A phenylalanine on a strand, with an aspartate beside it and helices nearby, marks this site on a bacterial two-component system response regulator. The binder is a nanobody.

Target sequence: MATILIADDSATSRKAISSVLEPLGHRILHADDGRDAWDKIQSLKPDLVILDILMPQMGGFEISRQMKNTASLAHIGIIILTSLKEQTNKYWGLRQGADFYLTKPAHPKELLSCVSTLLETVK

Starting nanobody: QLQLVESGGGLVQAGGSMRLSCAASGFSFIGHVGWHRQAPGKQRELVAKITTDSTYHDDSVKGRFTISRDNTKNTVYLQMNSLKVEDTAVYYCAALLLLSGEAKTYWGQGTQVTVSS

The two are predicted to dock like this:
């Protein structure tokens, strides 16, 4: 059992993502803006974070970069899941430390595959 | 075809240095590439990983090992200094790829590193 944080300012998106991940049986935490997400990452130290990019207070790119630059957090898996579809954003997100970059709407099989692979490979 | 090839392992005295290489063919190192190791009787563990500009090193090797990449050679390196007997293991290169909607970890065959006292 792992702990997964879903950070997205859309309650509809958080619910949809949670529904996709439900069969895996992991603990799901939510954050509704970037500050909330950053505070929870530092305090709860999830195994994996699913980040939207466009969030109030602190964006997903900055959170990803800050996680990579913080020794106690740098091992945490990062999936970006966002409405930003341009390839330049994808490369920038991966450069900022994300393990995978996905665009909305998330295909259930793809998201499940990314989560499972990260939890098996990155500890 | 996608291939990862490790090289550079061998026998070294404690306190010595060694550099491992991982060359990729069939894909470019865009995502995360890592070095893992497996000592006899132990589980495989992450040693270091690199993105384009950022690195992670496990606490057991921090300050002694440095992961780096050369994009012109499509190669990732692990520089190992101040080697200890407990660093003896098979070292594996791994890449995380998302292809056709499926995420997968691709592993090299491994290279043996033996540190003698």
């Amino acid at each position: 059992m792992a702990t997964i944080l879903i950070a997205d300012d859309s309650a509809t998106s958080r619910k949809a993502i949670s529904s996709v991940l439900e069969p895996l049986g992991h603990r799901i935490l939510h954050a509704d803006d970037g500050r909330d997400a950053w505070d929870k990452i530092q305090s709860l130290k999830p195994d994996l974070v699913i980040l939207d990019i466009l969030m109030p207070q602190m964006g997903g790119f900055e959170i990803s970069r800050q996680m990579k630059n913080t020794a106690s957090l740098a091992h945490i898996g990062i999936i970006i899941l966002t409405s930003l579809k341009e390839q330049t954003n994808k490369y920038w997100g991966l450069r900022q430390g994300a393990d995978f970059y996905l665009t909305k709407p998330a295909h259930p099989k793809e998201l499940l595959s990314c989560v499972s692979t990260l939890l098996e490979t990155v500890k | 075809q996608l291939q990862l090839v490790e090289s550079g392992g061998g026998l070294v005295q404690a306190g010595g240095s060694m550099r491992l290489s991982c060359a990729a063919s069939g894909f470019s190192f865009i995502g995360h590439v890592g070095w893992h190791r497996q000592a006899p009787g132990k589980q495989r563990e992450l040693v270091a990983k690199i993105t384009t500009d950022s690195t992670y090193h496990d606490d057991s090797v921090k300050g002694r090992f440095t992961i780096s990449r050369d994009n012109t050679k499509n190669t990732v390196y692990l520089q190992m200094n101040s080697l200890k007997v407990e660093d003896t293991a098979v070292y594996y290169c791994a890449a995380l790829l998302l292809l056709s909607g499926e995420a997968k970890t691709y592993w090299g065959q491994g290279t043996q590193v033996t540190v003698s006292s």

Every structure and outcome here is a computed prediction about the interface, not a measurement. Residues are numbered sequentially along each chain, not by an antibody convention. Each design makes swaps in the incumbent, the best nanobody so far, and they carry forward only if it ranks higher.

## Design 1: L96V

Q: In CDR3, L96 rests against the target's F100, L118 and T121. Does L96V favour predicted binding or disfavour it?

A: Disfavours it. No reliable pose emerges. Valine may be too short to fill this largely hydrophobic patch.

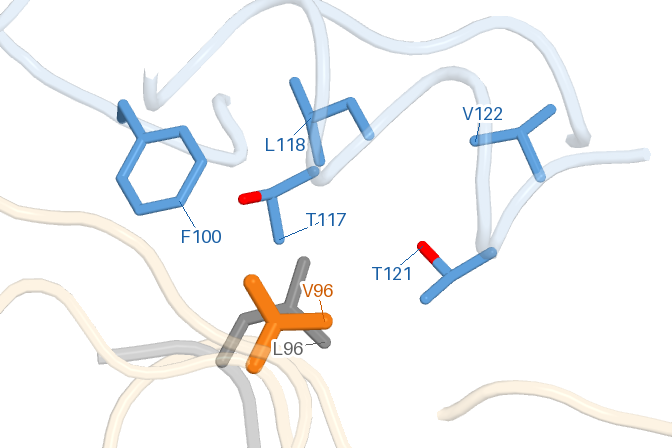
L96V, with the old side chain gray, the new one orange, and target residues including F100, L118 and T121 blue. In every panel, a dashed line is a polar contact in that particular model; the description keeps to bonds found in a majority of the models.

## Design 2: D53G and L98N

Q: CDR2's D53 forms a salt bridge with target R95, while CDR3's L98 touches target F100, E110 and C114. Classify the effect of D53G with L98N on predicted affinity: enhancing, neutral, or detrimental?

A: Detrimental. The binder's placement becomes uncertain. Removing a charge pair or putting an amide against F100 could each be responsible.

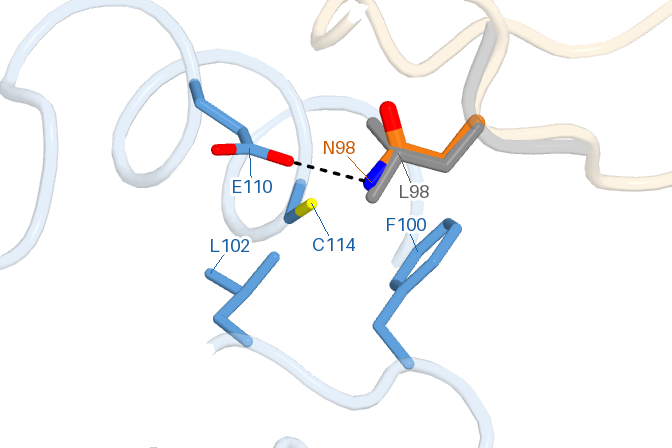
L98N beside target F100, L102, E110 and C114.

## Design 3: F29L

Q: CDR1's F29 has no consistent target contact. Is modelled binding preserved, improved, or reduced following F29L?

A: Reduced. There is no dependable pose, and contacts do not explain the loss. The ring may support the loop's shape.

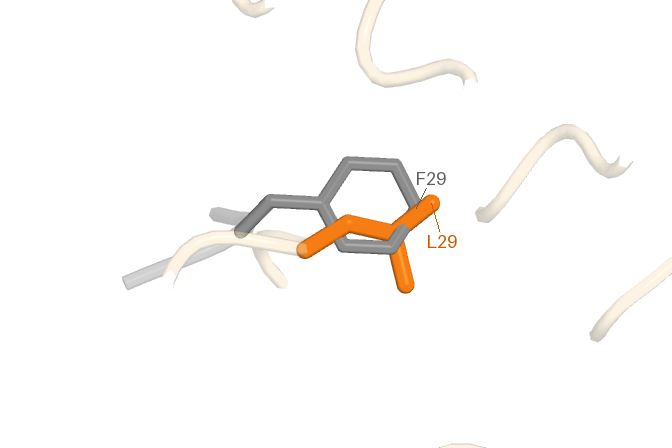
F29L, with no target residue close enough to draw.

## Design 4: S54T

Q: CDR2's S54 lies against target K68. Would S54T be expected to outcompete the incumbent?

A: Plausibly not; they look evenly matched. Threonine keeps that contact, and its extra methyl seems to add little.

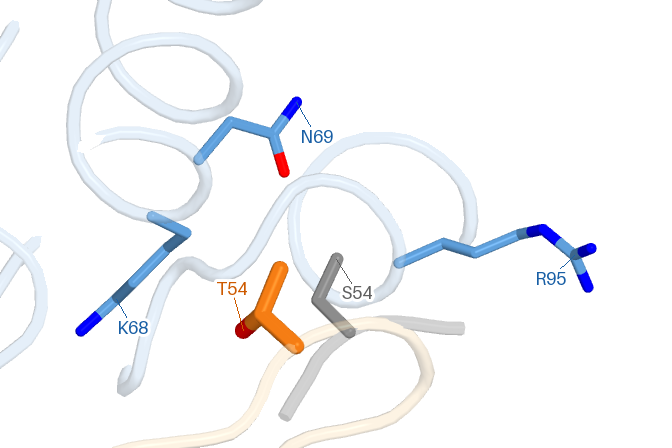
S54T near target K68, N69 and R95.

## Design 5: S54R

Q: S54R replaces the same serine, beside target K68, with a long, positive side chain. Does this favour computed binding or disfavour it?

A: Neither, it seems. Arginine still meets K68, though binder T105 loses its packing against target T121. Position 54 appears tolerant.

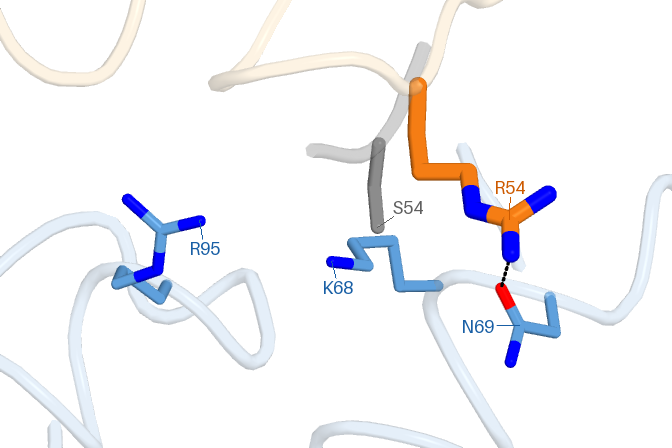
S54R near target K68, N69 and R95.

## Design 6: T52W

Q: CDR2's T52 touches R95 on a target helix. Is the predicted effect of T52W on affinity enhancing, neutral, or detrimental?

A: Enhancing, and this design becomes the incumbent. Tryptophan spreads across target Y91, L94 and R95. Covering more helix probably outweighs the losses at target T121, namely packing from binder L96 and a hydrogen bond from binder T105.

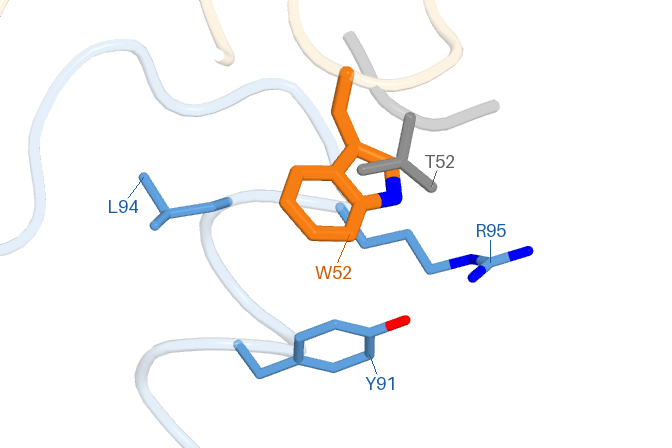
T52W with target Y91, L94 and R95.

## Design 7: Y56E

Q: CDR2's Y56 leans on target loop residues A74 and H75. Is predicted binding preserved, improved, or reduced following Y56E?

A: Reduced, and greatly. No convincing pose is found. Glutamate probably cannot replace the ring's flat surface, and its charge is costly to bury.

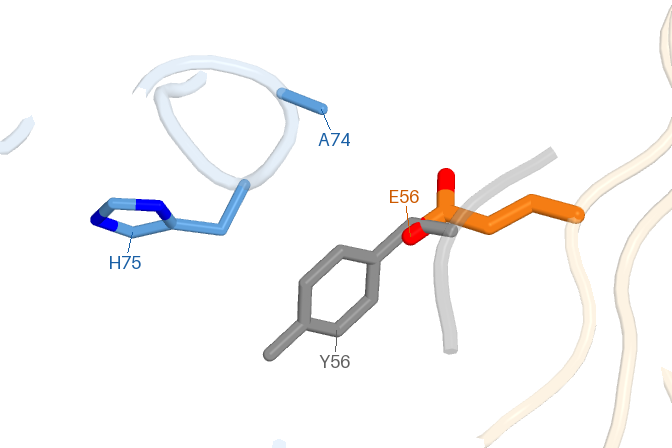
Y56E beside target A74 and H75.

## Design 8: A103I and K104Y

Q: CDR3's A103 nestles among target F100, S113, C114 and T117, with backbone hydrogen bonds to S113 and T117. Its neighbour K104 grazes T117. Would A103I with K104Y be expected to outcompete the incumbent?

A: No, plausibly it would lose by a wide margin. The complex cannot be modelled with confidence. Isoleucine may overfill an alanine-sized space, but neither swap is tested alone.

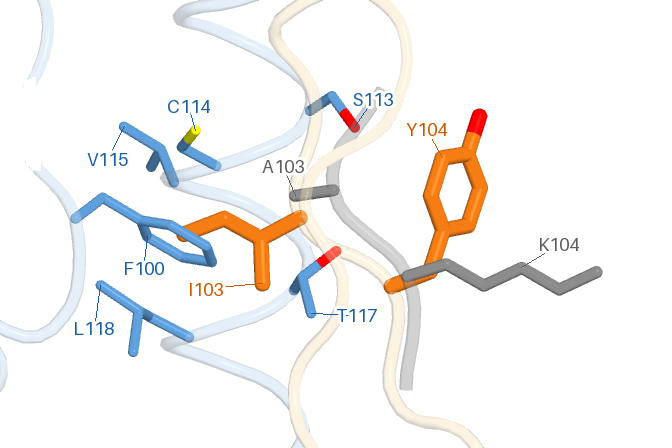
A103I and K104Y laid onto the earlier design's pose, near target F100, S113, C114 and T117.

## Design 9: H32T

Q: CDR1's H32 hydrogen-bonds to target D99. Does H32T favour modelled binding or disfavour it?

A: Favours it strongly, and T32 joins W52 in the incumbent. Threonine keeps the D99 bond. Binder K49 now touches target H75 and V122 and hydrogen-bonds to the H75 backbone, while binder D53 loses its salt bridge to target R95. A smaller polar residue may let the nanobody settle closer.

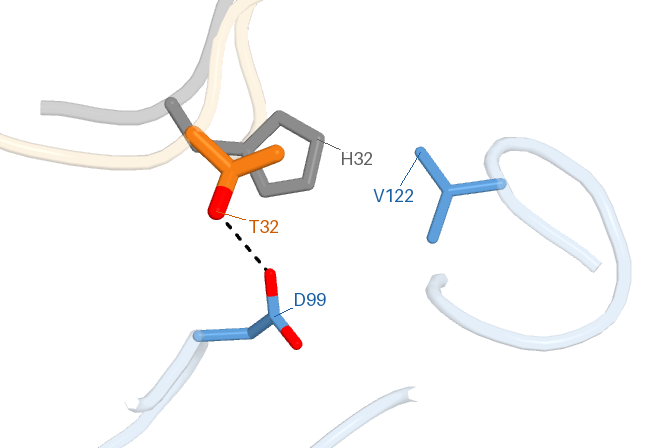
H32T with target D99 and V122.

## Design 10: T51S

Q: CDR2's T51 sits against target G97. Classify the computed effect of T51S on affinity: enhancing, neutral, or detrimental?

A: Neutral. Serine retains G97 and hydrogen-bonds to target D99, and binder W52 regains an intermittent contact with target Y91. The new bond may merely replace one to water.

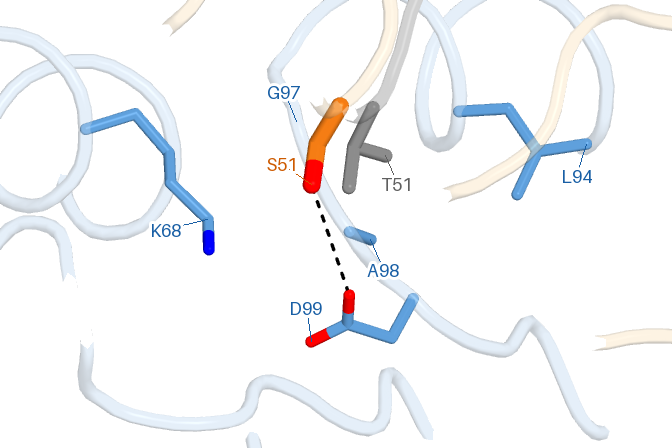
T51S near target G97, A98 and D99.

## Design 11: G101N

Q: CDR3's G101 only brushes target K109, E110 and S113. Is predicted binding preserved, improved, or reduced following G101N?

A: Preserved. Asparagine reaches E110, but the contact is probably too peripheral to matter.

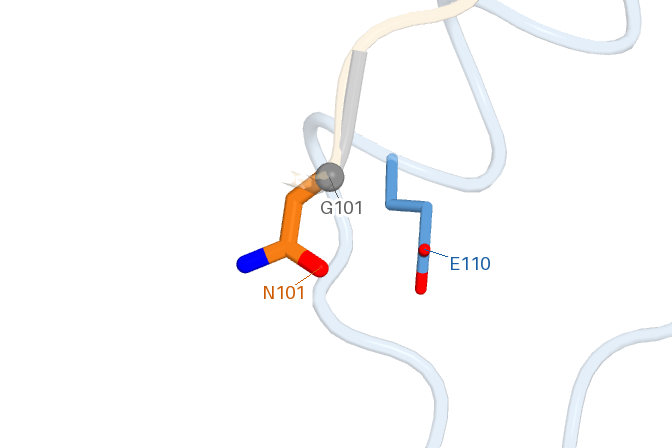
G101N beside target E110.

## Design 12: L96Y and G101A

Q: Binder L96 now contacts target F100, T117, L118, T121 and V122, while binder G101 skims the helix around target E110. Would L96Y with G101A be expected to outcompete the incumbent?

A: No, plausibly it would lose heavily. Tyrosine trades V122 for target D99 and hydrogen-bonds to T121, and alanine touches E110. Binder H36 loses its bond to the T121 backbone, and binder K49 and A103 part from V122 and T117, respectively. Tyrosine's bulk is the likelier cause, since position 101 tolerates asparagine, though the pairing leaves this unproven.

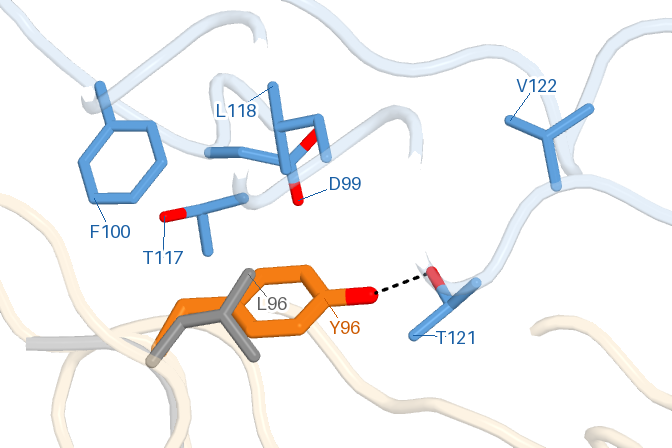
L96Y among target D99, F100, L118 and T121.

## Design 13: L96R

Q: L96R puts a charge where the binder's leucine meets the patch around target F100 and L118. Does it favour predicted binding or disfavour it?

A: Disfavours it. Arginine keeps F100 and L118 and forms a salt bridge with target D99, but binder T32 loses its own D99 bond. Binder H36 and K49 lose bonds to the target backbone at T121 and H75. New contacts with target K68, A74 and L94 apparently fail to compensate, suggesting that leucine's fit matters more than an added charge pair.

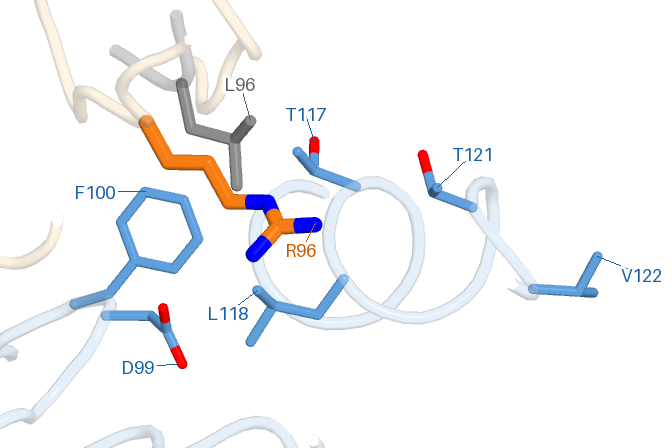
L96R among target D99, F100, L118 and T121.

## Design 14: L99R

Q: CDR3's L99 makes no lasting contact with the target. Is the effect of L99R on modelled affinity enhancing, neutral, or detrimental?

A: Neutral. Arginine makes none either, so this side chain probably faces solvent.

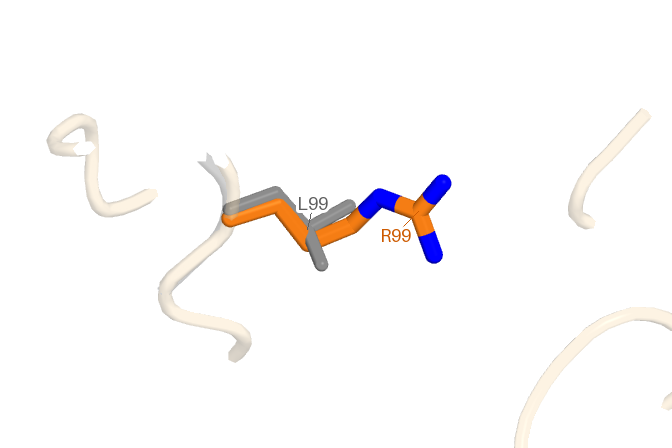
L99R, with no target residue near enough to show.

## Design 15: T32F

Q: Binder T32 hydrogen-bonds to target D99. Is computed binding preserved, improved, or reduced following T32F?

A: Reduced. Phenylalanine cannot make that bond and instead meets target T121 and V122, which lose their packing with binder T105 and K49. The ring seems to displace its neighbours while depriving D99 of a partner.

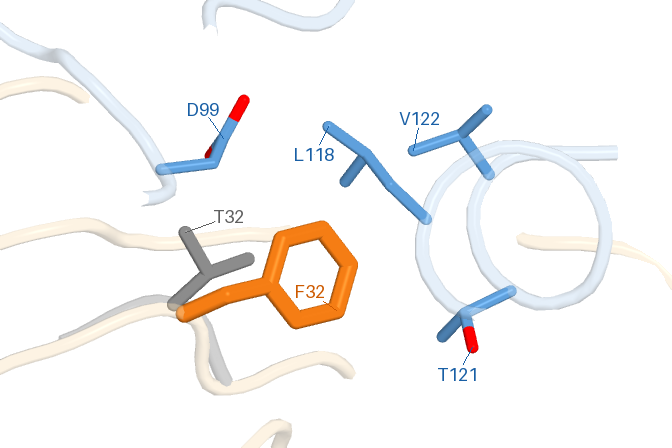
T32F with target D99, L118, T121 and V122.

## Design 16: W52M

Q: Binder W52 covers target L94 and R95. Would W52M be predicted to outcompete the incumbent?

A: No, plausibly it would lose. Methionine touches target Y91, L94 and R95, and binder D53 recovers its salt bridge, although binder K49 leaves target V122. Contacts alone explain this poorly; a rigid, flat ring may suit the helix better than a flexible chain.

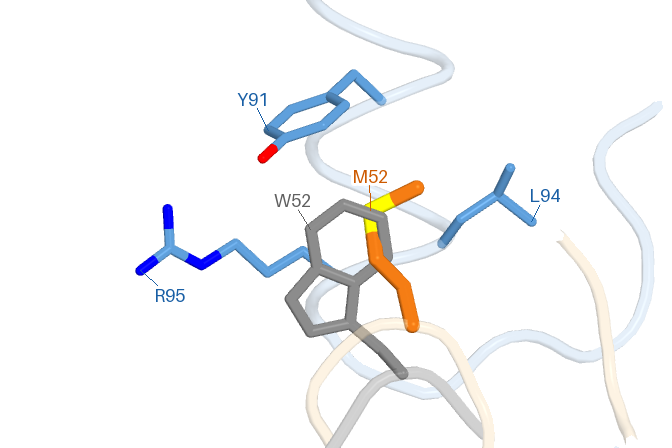
W52M with target Y91, L94 and R95.

## Design 17: W52Q

Q: W52Q exchanges the same ring, over target L94 and R95, for an amide. Does this favour modelled binding or disfavour it?

A: Disfavours it. Glutamine holds only R95, and binder K49 again leaves target V122. Losing hydrophobic cover over L94 is a likely cost.

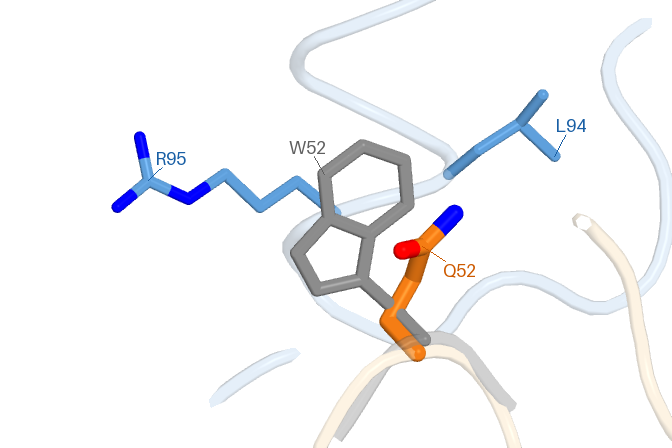
W52Q beside target L94 and R95.

## Design 18: G101F

Q: Binder G101 lies just within reach of target K109, E110 and S113. Classify the effect of G101F on predicted affinity: enhancing, neutral, or detrimental?

A: Neutral. The ring meets target H107 and E110. This edge seems to have room for bulk without rewarding it.

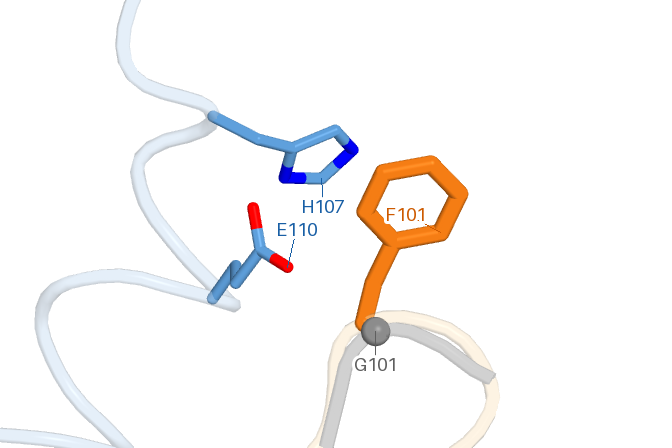
G101F beside target H107 and E110.

## Design 19: L97I and T105A

Q: In CDR3, L97 grazes target F100, while T105 currently touches and hydrogen-bonds to target T121. Is predicted binding preserved, improved, or reduced following L97I with T105A?

A: Improved, and both swaps enter the incumbent. Isoleucine still grazes F100, and alanine only brushes target T117, E120 and T121. The binder's framework L46 gains packing and a backbone-to-backbone hydrogen bond with target K123, while binder K49, L98 and A103 lose packing against target V122, E110 and T117, respectively. The target's tail may shift toward the framework, but neither swap can be credited alone.

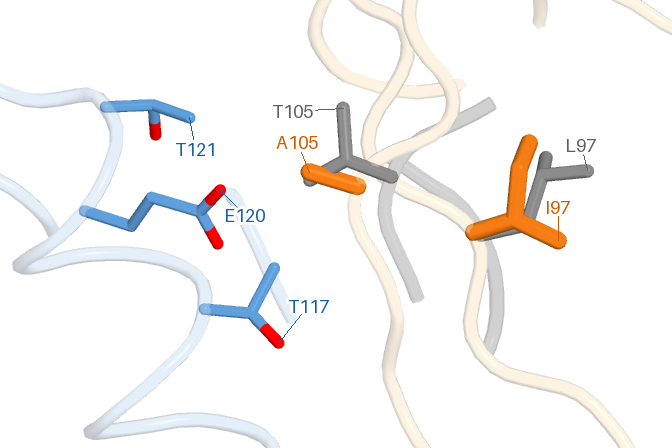
T105A and L97I, with target T117, E120 and T121.

## The resulting nanobody

Design 19 is the overall best. It carries H32T, T52W, L97I and T105A, ranks far above the start, and has a confidently predicted interface.

Final sequence: QLQLVESGGGLVQAGGSMRLSCAASGFSFIGTVGWHRQAPGKQRELVAKITWDSTYHDDSVKGRFTISRDNTKNTVYLQMNSLKVEDTAVYYCAALILLSGEAKAYWGQGTQVTVSS

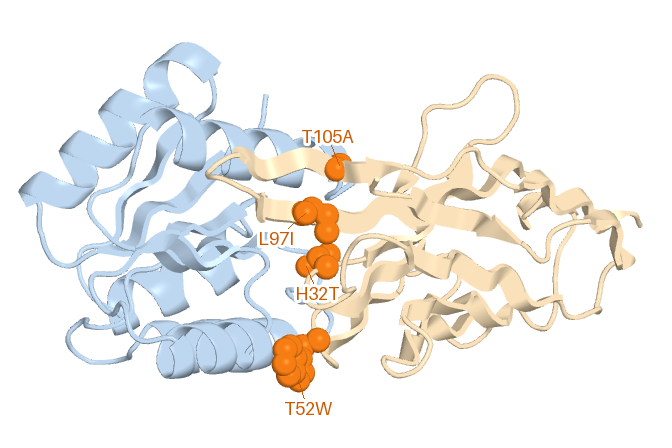
The whole final complex, with the target pale blue, the binder pale orange, and side chains that differ from the start as orange spheres.

The predictions favour a closely fitted hydrophobic CDR3 around target F100: leucine at binder position 96 and, on the weaker evidence of paired swaps, leucine at 98 and alanine at 103. They also favour a small hydrogen-bonding residue at 32 for target D99, tryptophan at 52 over target L94 and R95, and tyrosine at 56 against target A74 and H75. Binder K49 and L46 add bonds to the target backbone, I97 and A105 help as a pair, and F29 is worth keeping despite lacking a steady contact.

Binder positions 51, 54, 99 and 101 accept the swaps tried without predicted gain. The changes to avoid are shortening, enlarging or charging position 96, placing a bulky ring at 32, removing the aromatics at 29, 52 or 56, and probably crowding 103.